# Side-chain changes in a minibinder against a CBS domain-containing protein

The target was a CBS domain-containing protein from Gammaproteobacteria.

Target sequence: MTRAGLKVRDYLTRSVITVTPETEITRAVSMLIGNDVSGLVVTDGADHVLGILTERDCIRTATQSGYFDELGGPVSDFMSAPAISVSPDDDLVEIAMRFVDSKYRRFPVVENGRLVGIICRRDVLRALLRSPWFAQPGL

Starting binder sequence: PPPSESEVEEAKRRLRELVAPILEEAAEQADQAARARARDDDDDDDPVSLAGIQFLSDSDIDVLLAMMLKVYMLAQRARRAAALSQ

The two are predicted to dock like this:
């Protein structure tokens, strides 16, 4: 176990909640709240990742103009794009370094151009704490 | 100079000692919230389960992740040095 690399595919979350760029922002907010998640992956309906919509993006929308009162706008006007994604075959330690070196809180996981999951800082921390190299003596 | 195996073991031990109380405190807060509904109490003094990770602050996660990486890189350097010796 201590020699085998840790791969994203073994620790990603496959149940990813998505919206499209045309989704109304008020509906996206309802989905964030209703599913108790802090971010949605924006796809084009064929699972190509276009961006990420976070709680922060939604807060910014709410404070700028009361845009929600006027039916809101499309997610594409508010999302963070392009999305920085990772591969299921990526080494988990490299992903950890990217999290430490950046402001990103999560990465969509893309395989063959399509969304297959999401990985966040907590997933990586959990994986490292569970790993035999950490839990047991030895290198 | 590459780190020795004993230096890696000491770093890992110190990291485990640091992590345990942080996770234990987070798990206690989660248990207190859950206990507000039911008095199903399985109170033993075992080390905090990794479920407590879900209740850590973003700052705590960042610090722990950075420390884990430092110790991991130390271990990797030691492995590389050992593999090159003989």

All structures and binding effects here are model predictions, and experiments might show something different.

1. With p.Leu23Tyr + p.Asp62Tyr + p.Tyr72Phe, the predicted effect was strongly negative, and the starting design remained the incumbent. In binder helix 4, Asp62 had formed a salt bridge with target Arg121, whereas Tyr62 lay against target Val100 and hydrogen-bonded to its backbone. Binder Tyr23 leaned on target Leu129, and binder Phe72 kept target Val93 and Trp133 while adding Thr2. The lost charge pair may have outweighed these gains, though binder Glu5 and Val8 also left target Leu139.

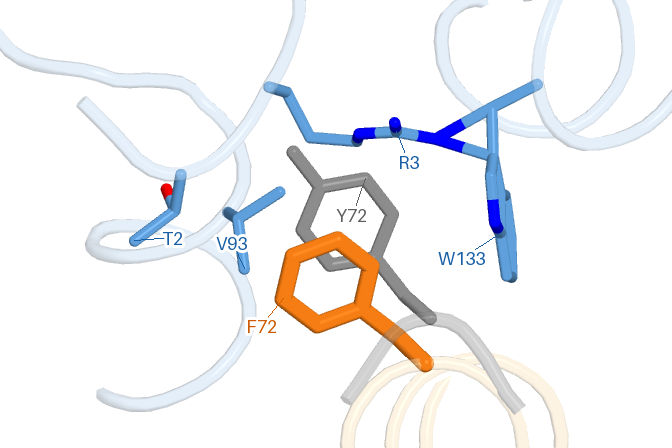
The p.Tyr72Phe change beside target Thr2, Arg3, Val93 and Trp133, with the old side chain gray, the new one orange and target residues blue. Dashes in these pictures mark polar contacts in a single prediction; the description keeps to bonds found in a majority of the models.

2. The predicted effect of p.Arg16Gln + p.Ala75Met was neutral, so neither change was kept. In binder helix 1, Gln16 matched the arginine's contact with target Phe134 and its hydrogen bond to that residue's backbone, suggesting that no charge was needed there. Binder Met75 reached target Trp133, but binder Lys12 lost its packing against the target's Trp133 and Phe134.

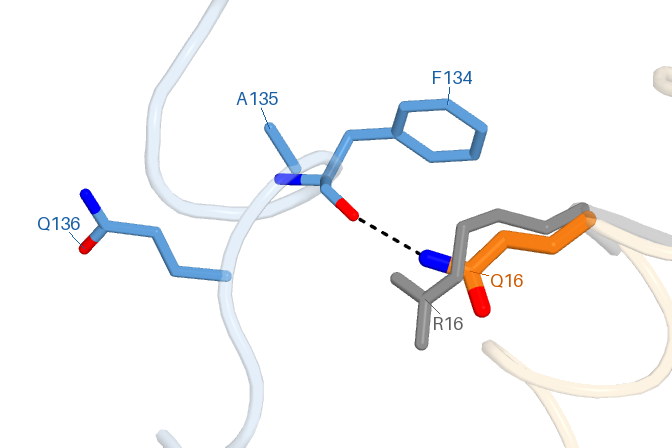
The p.Arg16Gln change with target Phe134, Ala135 and Gln136.

3. For p.Ile53Val + p.Leu56Phe + p.Leu65Arg, the predicted effect was strongly negative, and the binder could not be placed reliably. In the incumbent, binder Ile53 and Leu56 hydrogen-bonded through their backbones to target Arg122, while binder Leu65 sat against target Val100, Val124 and Leu125. Putting a charge into that nonpolar patch was a plausible cause, although the other changes may have contributed.

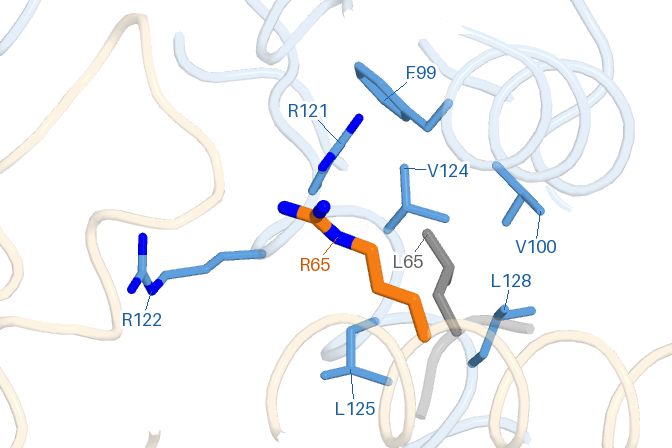
The p.Leu65Arg change, laid onto the earlier design's pose, near target Val100, Arg121, Val124 and Leu125.

4. The pair p.Leu69Phe + p.Tyr72Met had a negative predicted effect and was dropped. Leu69, in binder helix 4, had fitted against target Ala96, Met97 and Val100; Phe69 lost Ala96, perhaps because a rigid ring suited the spot less well. Binder Met72 retained target Val93 and Trp133 and added Leu128. Farther away, binder helix 1 lost contacts with target Pro137 and Leu139.

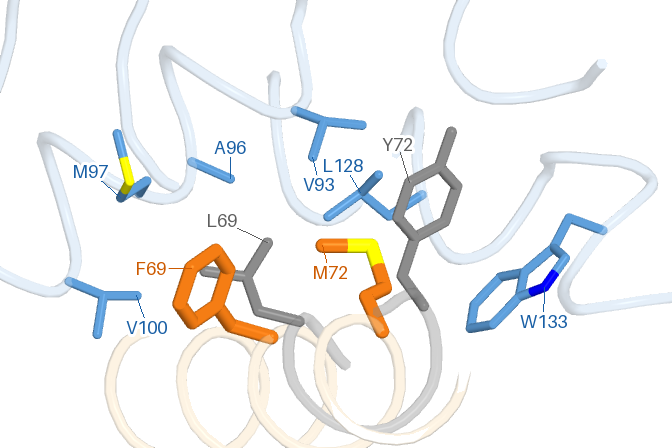
The p.Leu69Phe and p.Tyr72Met changes among target Val93, Ala96, Met97, Val100, Leu128 and Trp133.

5. A strongly negative predicted effect followed p.Arg16Asn + p.Leu50Ser + p.Asp62Glu. Binder Glu62 preserved the salt bridge to target Arg121, but the short Asn16 lost the hydrogen bond to the backbone of target Phe134. In binder helix 3, Ser50 exchanged leucine's packing against target Leu129 and Arg130 for a hydrogen bond to Arg130. Shorter reach and reduced nonpolar cover may both have mattered, and the incumbent stayed.

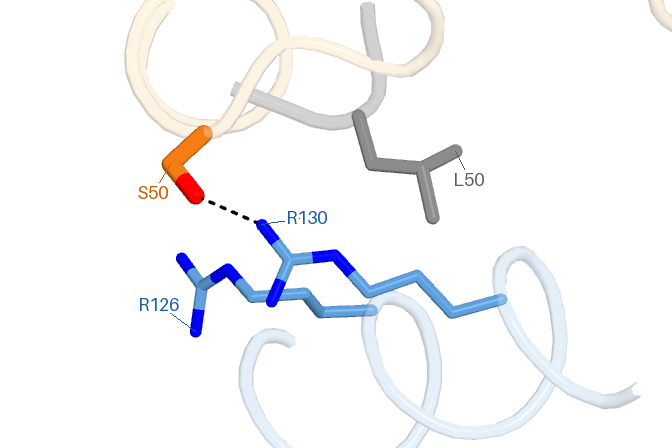
The p.Leu50Ser change near target Arg126 and Arg130, with the old binder laid onto the new pose.

6. With p.Asp58His + p.Tyr72His, the predicted effect was negative. Asp58, in binder helix 4, had made a salt bridge with target Arg105; histidine still touched that arginine but offered no negative charge. Binder His72 kept target Val93 and Trp133 and also met Arg3. Either the missing charge pair or the smaller, more polar ring at 72 could explain the setback, and neither change was retained.

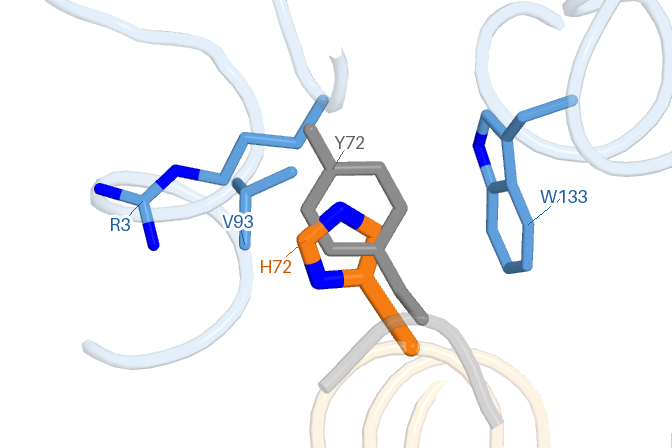
The p.Tyr72His change with target Arg3, Val93 and Trp133.

7. The variant p.Ile53Gln + p.Leu64Lys + p.Ala78Trp gave a strongly negative predicted effect, with no dependable binding arrangement. Binder Ile53 had rested on target Leu129 and the arginines at 122 and 126, binder Leu64 on target Leu125, and binder Ala78 on target Leu139. Polar replacements probably suited the nonpolar contacts poorly, and tryptophan may have been too bulky, but their contributions could not be separated.

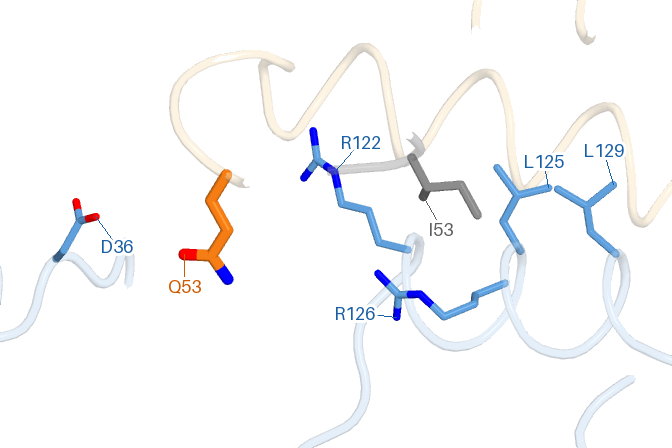
The p.Ile53Gln change, laid onto the earlier design's pose, near target Arg122, Leu125, Arg126 and Leu129.

8. For p.Leu15Tyr + p.Leu50Met, the predicted effect was strongly negative, and the binder's position became uncertain. Binder Leu15 had touched target Phe134, and binder Leu50 had covered target Leu129 and Arg130. Methionine is a fairly mild replacement for leucine, so crowding by the tyrosine was one possibility, but no contacts were available to confirm it.

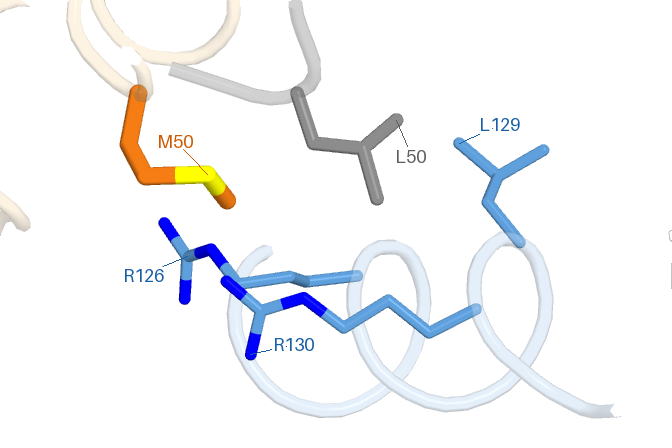
The p.Leu50Met change, laid onto the earlier design's pose, beside target Arg126, Leu129 and Arg130.

9. The predicted effect of p.Arg16Gln + p.Met68Tyr was positive, and this variant became the incumbent. Met68, in binder helix 4, had contacted target Leu128, Leu129 and Phe134. Tyr68 nestled against target Leu128, Trp133 and Phe134 and hydrogen-bonded to Ser131 and the Leu128 backbone. Binder Gln16 again preserved the arginine's contacts. Since that change had been part of neutral variant 2, tyrosine was the likelier source of the gain, supplying both a ring for packing and a hydroxyl for hydrogen bonding.

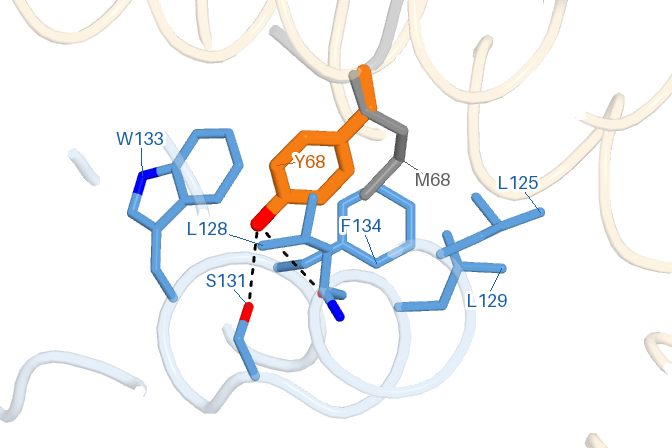
The p.Met68Tyr change among target Leu125, Leu128, Leu129, Ser131, Trp133 and Phe134.

10. Adding p.Tyr68Glu + p.Leu69His had a strongly negative predicted effect and left no trustworthy model of the complex. Glutamate removed the binder's ring from beside target Leu128, Trp133 and Phe134, while histidine replaced a leucine facing target Ala96, Met97 and Val100. Burying charged or polar groups against these surfaces would probably cost more in lost hydration than it returned.

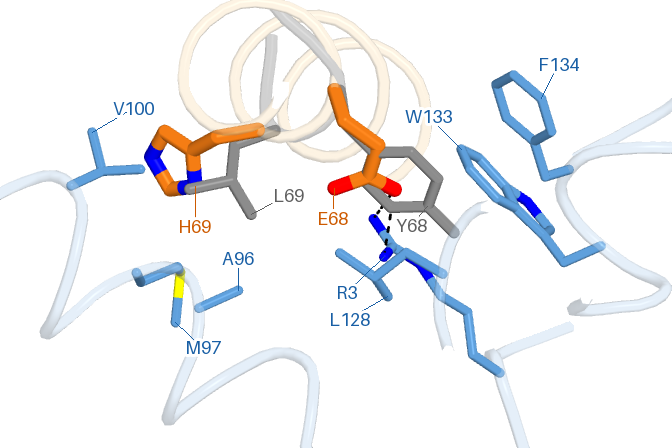
The p.Tyr68Glu and p.Leu69His changes near target Ala96, Met97, Val100, Leu128, Trp133 and Phe134.

11. With p.Lys12Ile + p.Ile53Asp + p.Ala78Trp, the predicted effect was strongly negative, and no reliable placement emerged. Binder Lys12 had hydrogen-bonded to the backbone of target Trp133, Gln136 and Gly138, which an isoleucine side chain cannot do. Binder Asp53 gave up the nonpolar bulk that had met target Arg122, Leu125 and Arg126. Binder Trp78, facing the target's Leu139 region, had also appeared in variant 7, so all three changes remained suspects.

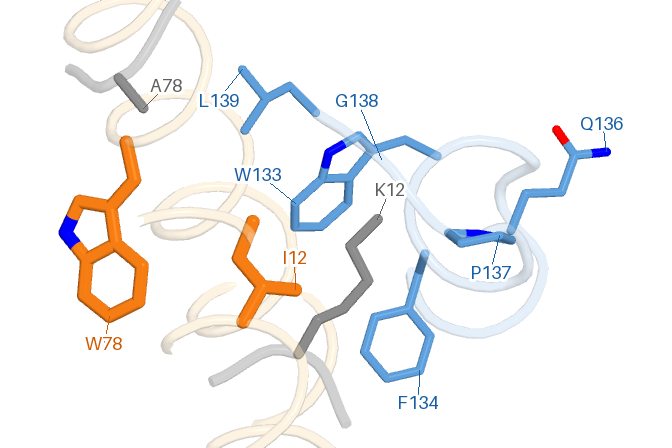
The p.Lys12Ile and p.Ala78Trp changes, laid onto the earlier design's pose, along target Trp133, Phe134 and Gln136 to Leu139.

12. The pair p.Ser49Phe + p.Met73Phe produced a neutral predicted effect, leaving variant 9 as the incumbent. In binder helix 3, Ser49 had no persistent partner, whereas Phe49 touched target Arg130. Binder Phe73 simply took over methionine's contact with target Met97. The extra aromatic surface brought no evident benefit in this setting.

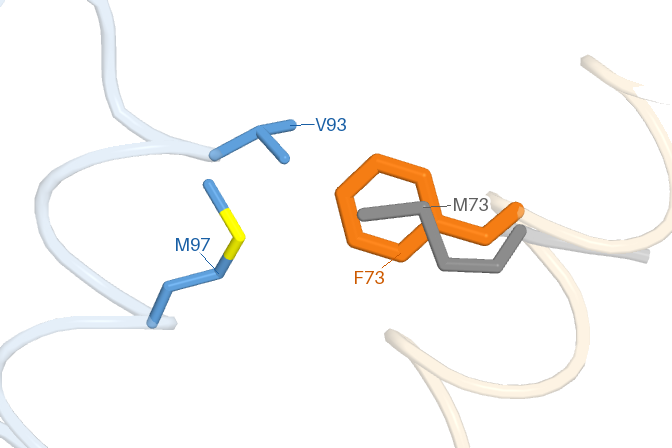
The p.Met73Phe change beside target Val93 and Met97.

13. For p.Leu50Ala + p.Leu65Val + p.Arg79Leu, the predicted effect was strongly negative. Binder Leu50 had spanned target Arg126, Leu129 and Arg130, but alanine only grazed Arg126. Binder Val65 kept target Leu125 and lost Arg121, and binder Leu79 lost the arginine's packing and hydrogen bond with target Leu139. Each change removed contacts, so the loss may have been cumulative, and none was kept.

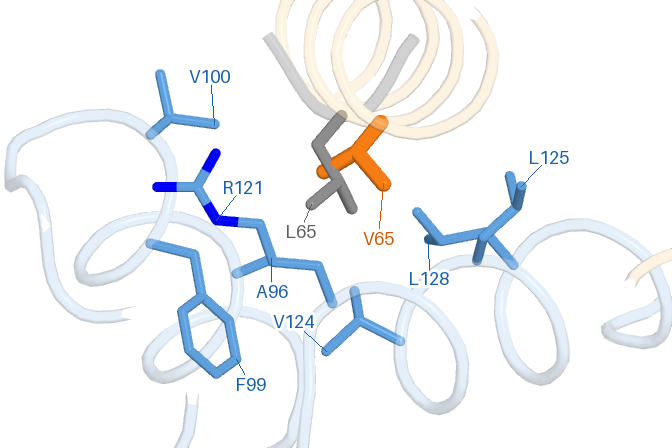
The p.Leu65Val change near target Val100, Arg121, Val124, Leu125 and Leu128.

14. A positive predicted effect came with p.Pro2Val + p.Ser49Phe + p.Leu50Asn, which became the incumbent. Binder Phe49 now covered target Arg126, Leu129 and Arg130, the surface Leu50 had occupied, while binder Asn50 hydrogen-bonded to Arg130. Residue 2, near the binder's N-terminus, made no lasting contact before or after. Comparison with variants 5 and 12 suggested cooperation: asparagine may have made room for the ring, which replaced the leucine's packing. No variant tested this pair alone.

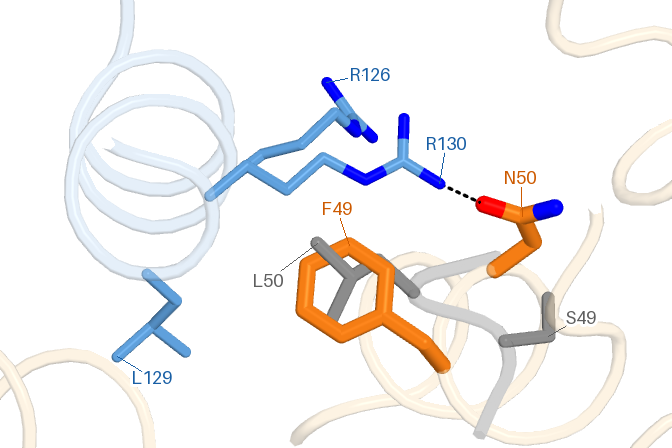
The p.Ser49Phe and p.Leu50Asn changes with target Arg126, Leu129 and Arg130.

15. The predicted effect of p.Val19Ala + p.Met73Phe was neutral, and the incumbent stood. Shortening Val19 in binder helix 1 removed its contact with target Leu129, while binder Phe73 again met target Met97 as methionine had. The Val19 contact appeared dispensable, possibly because binder Phe49 also covered that leucine.

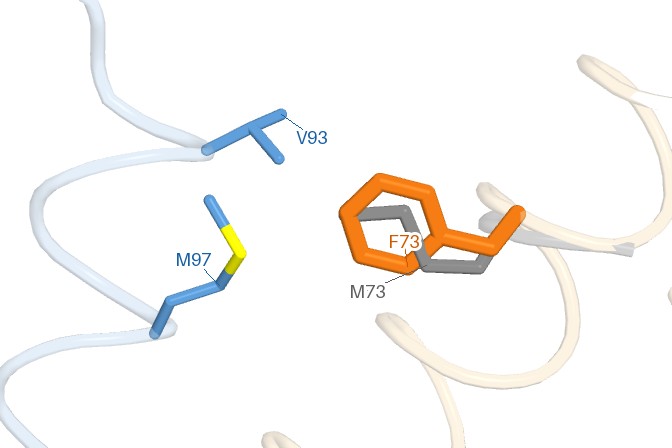
The p.Met73Phe change with target Val93 and Met97.

16. With p.Ile61Val + p.Leu69Val + p.Arg80Ala, the predicted effect was neutral, and the changes were not carried forward. Binder Val61 retained target Arg121, Arg122 and Leu125, and binder Val69 retained target Ala96, Met97 and Val100. Binder residue 80 had no regular partner in either form. Slightly smaller branched side chains therefore seemed sufficient at 61 and 69.

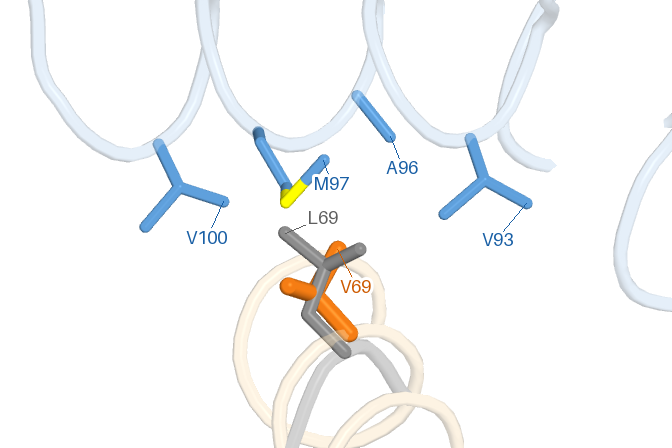
The p.Leu69Val change near target Val93, Ala96, Met97 and Val100.

The best design overall was variant 14, carrying p.Pro2Val + p.Arg16Gln + p.Ser49Phe + p.Leu50Asn + p.Met68Tyr. Its predicted effect relative to the start was strongly positive, and its interface was modelled with confidence.

Final binder sequence: PVPSESEVEEAKRRLQELVAPILEEAAEQADQAARARARDDDDDDDPVFNAGIQFLSDSDIDVLLAMYLKVYMLAQRARRAAALSQ

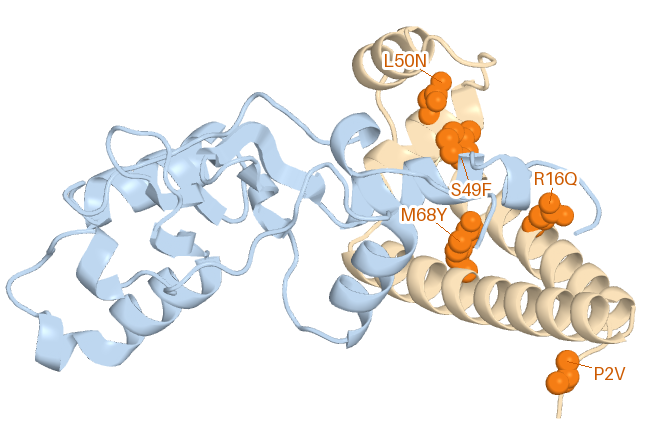
The whole final complex, with the target pale blue, the binder pale orange and side chains that differ from the start as orange spheres.

The predictions favored a nonpolar center with well-placed polar partners around it. Aliphatic side chains at binder 53, 61, 64 and 65 covered target Leu125 and nearby arginines, and leucine or valine at binder 69 fitted target Ala96, Met97 and Val100. Tyrosine suited binder 68, combining hydrogen bonds with packing against target Leu128, Trp133 and Phe134, while binder Tyr72 met target Val93 and Trp133. Phenylalanine at binder 49, alongside asparagine at 50, suited target Arg126, Leu129 and Arg130.

Around this center, the favored designs kept acids at binder 58 and 62 opposite target Arg105 and Arg121. They also kept binder Leu15 against target Phe134, and long hydrogen-bond donors, Lys12 and either Gln16 or Arg16, reaching the backbone of the target's C-terminal stretch.

The predictions argued against polar or charged side chains at binder 53, 64, 65 and 69, an acid at 68, bulky rings at 15, 69 and 78, removal of either salt bridge, and shrinking residue 50 without replacing its packing. Because every variant combined changes, these preferences were inferred from combinations and remain unproven for single residues.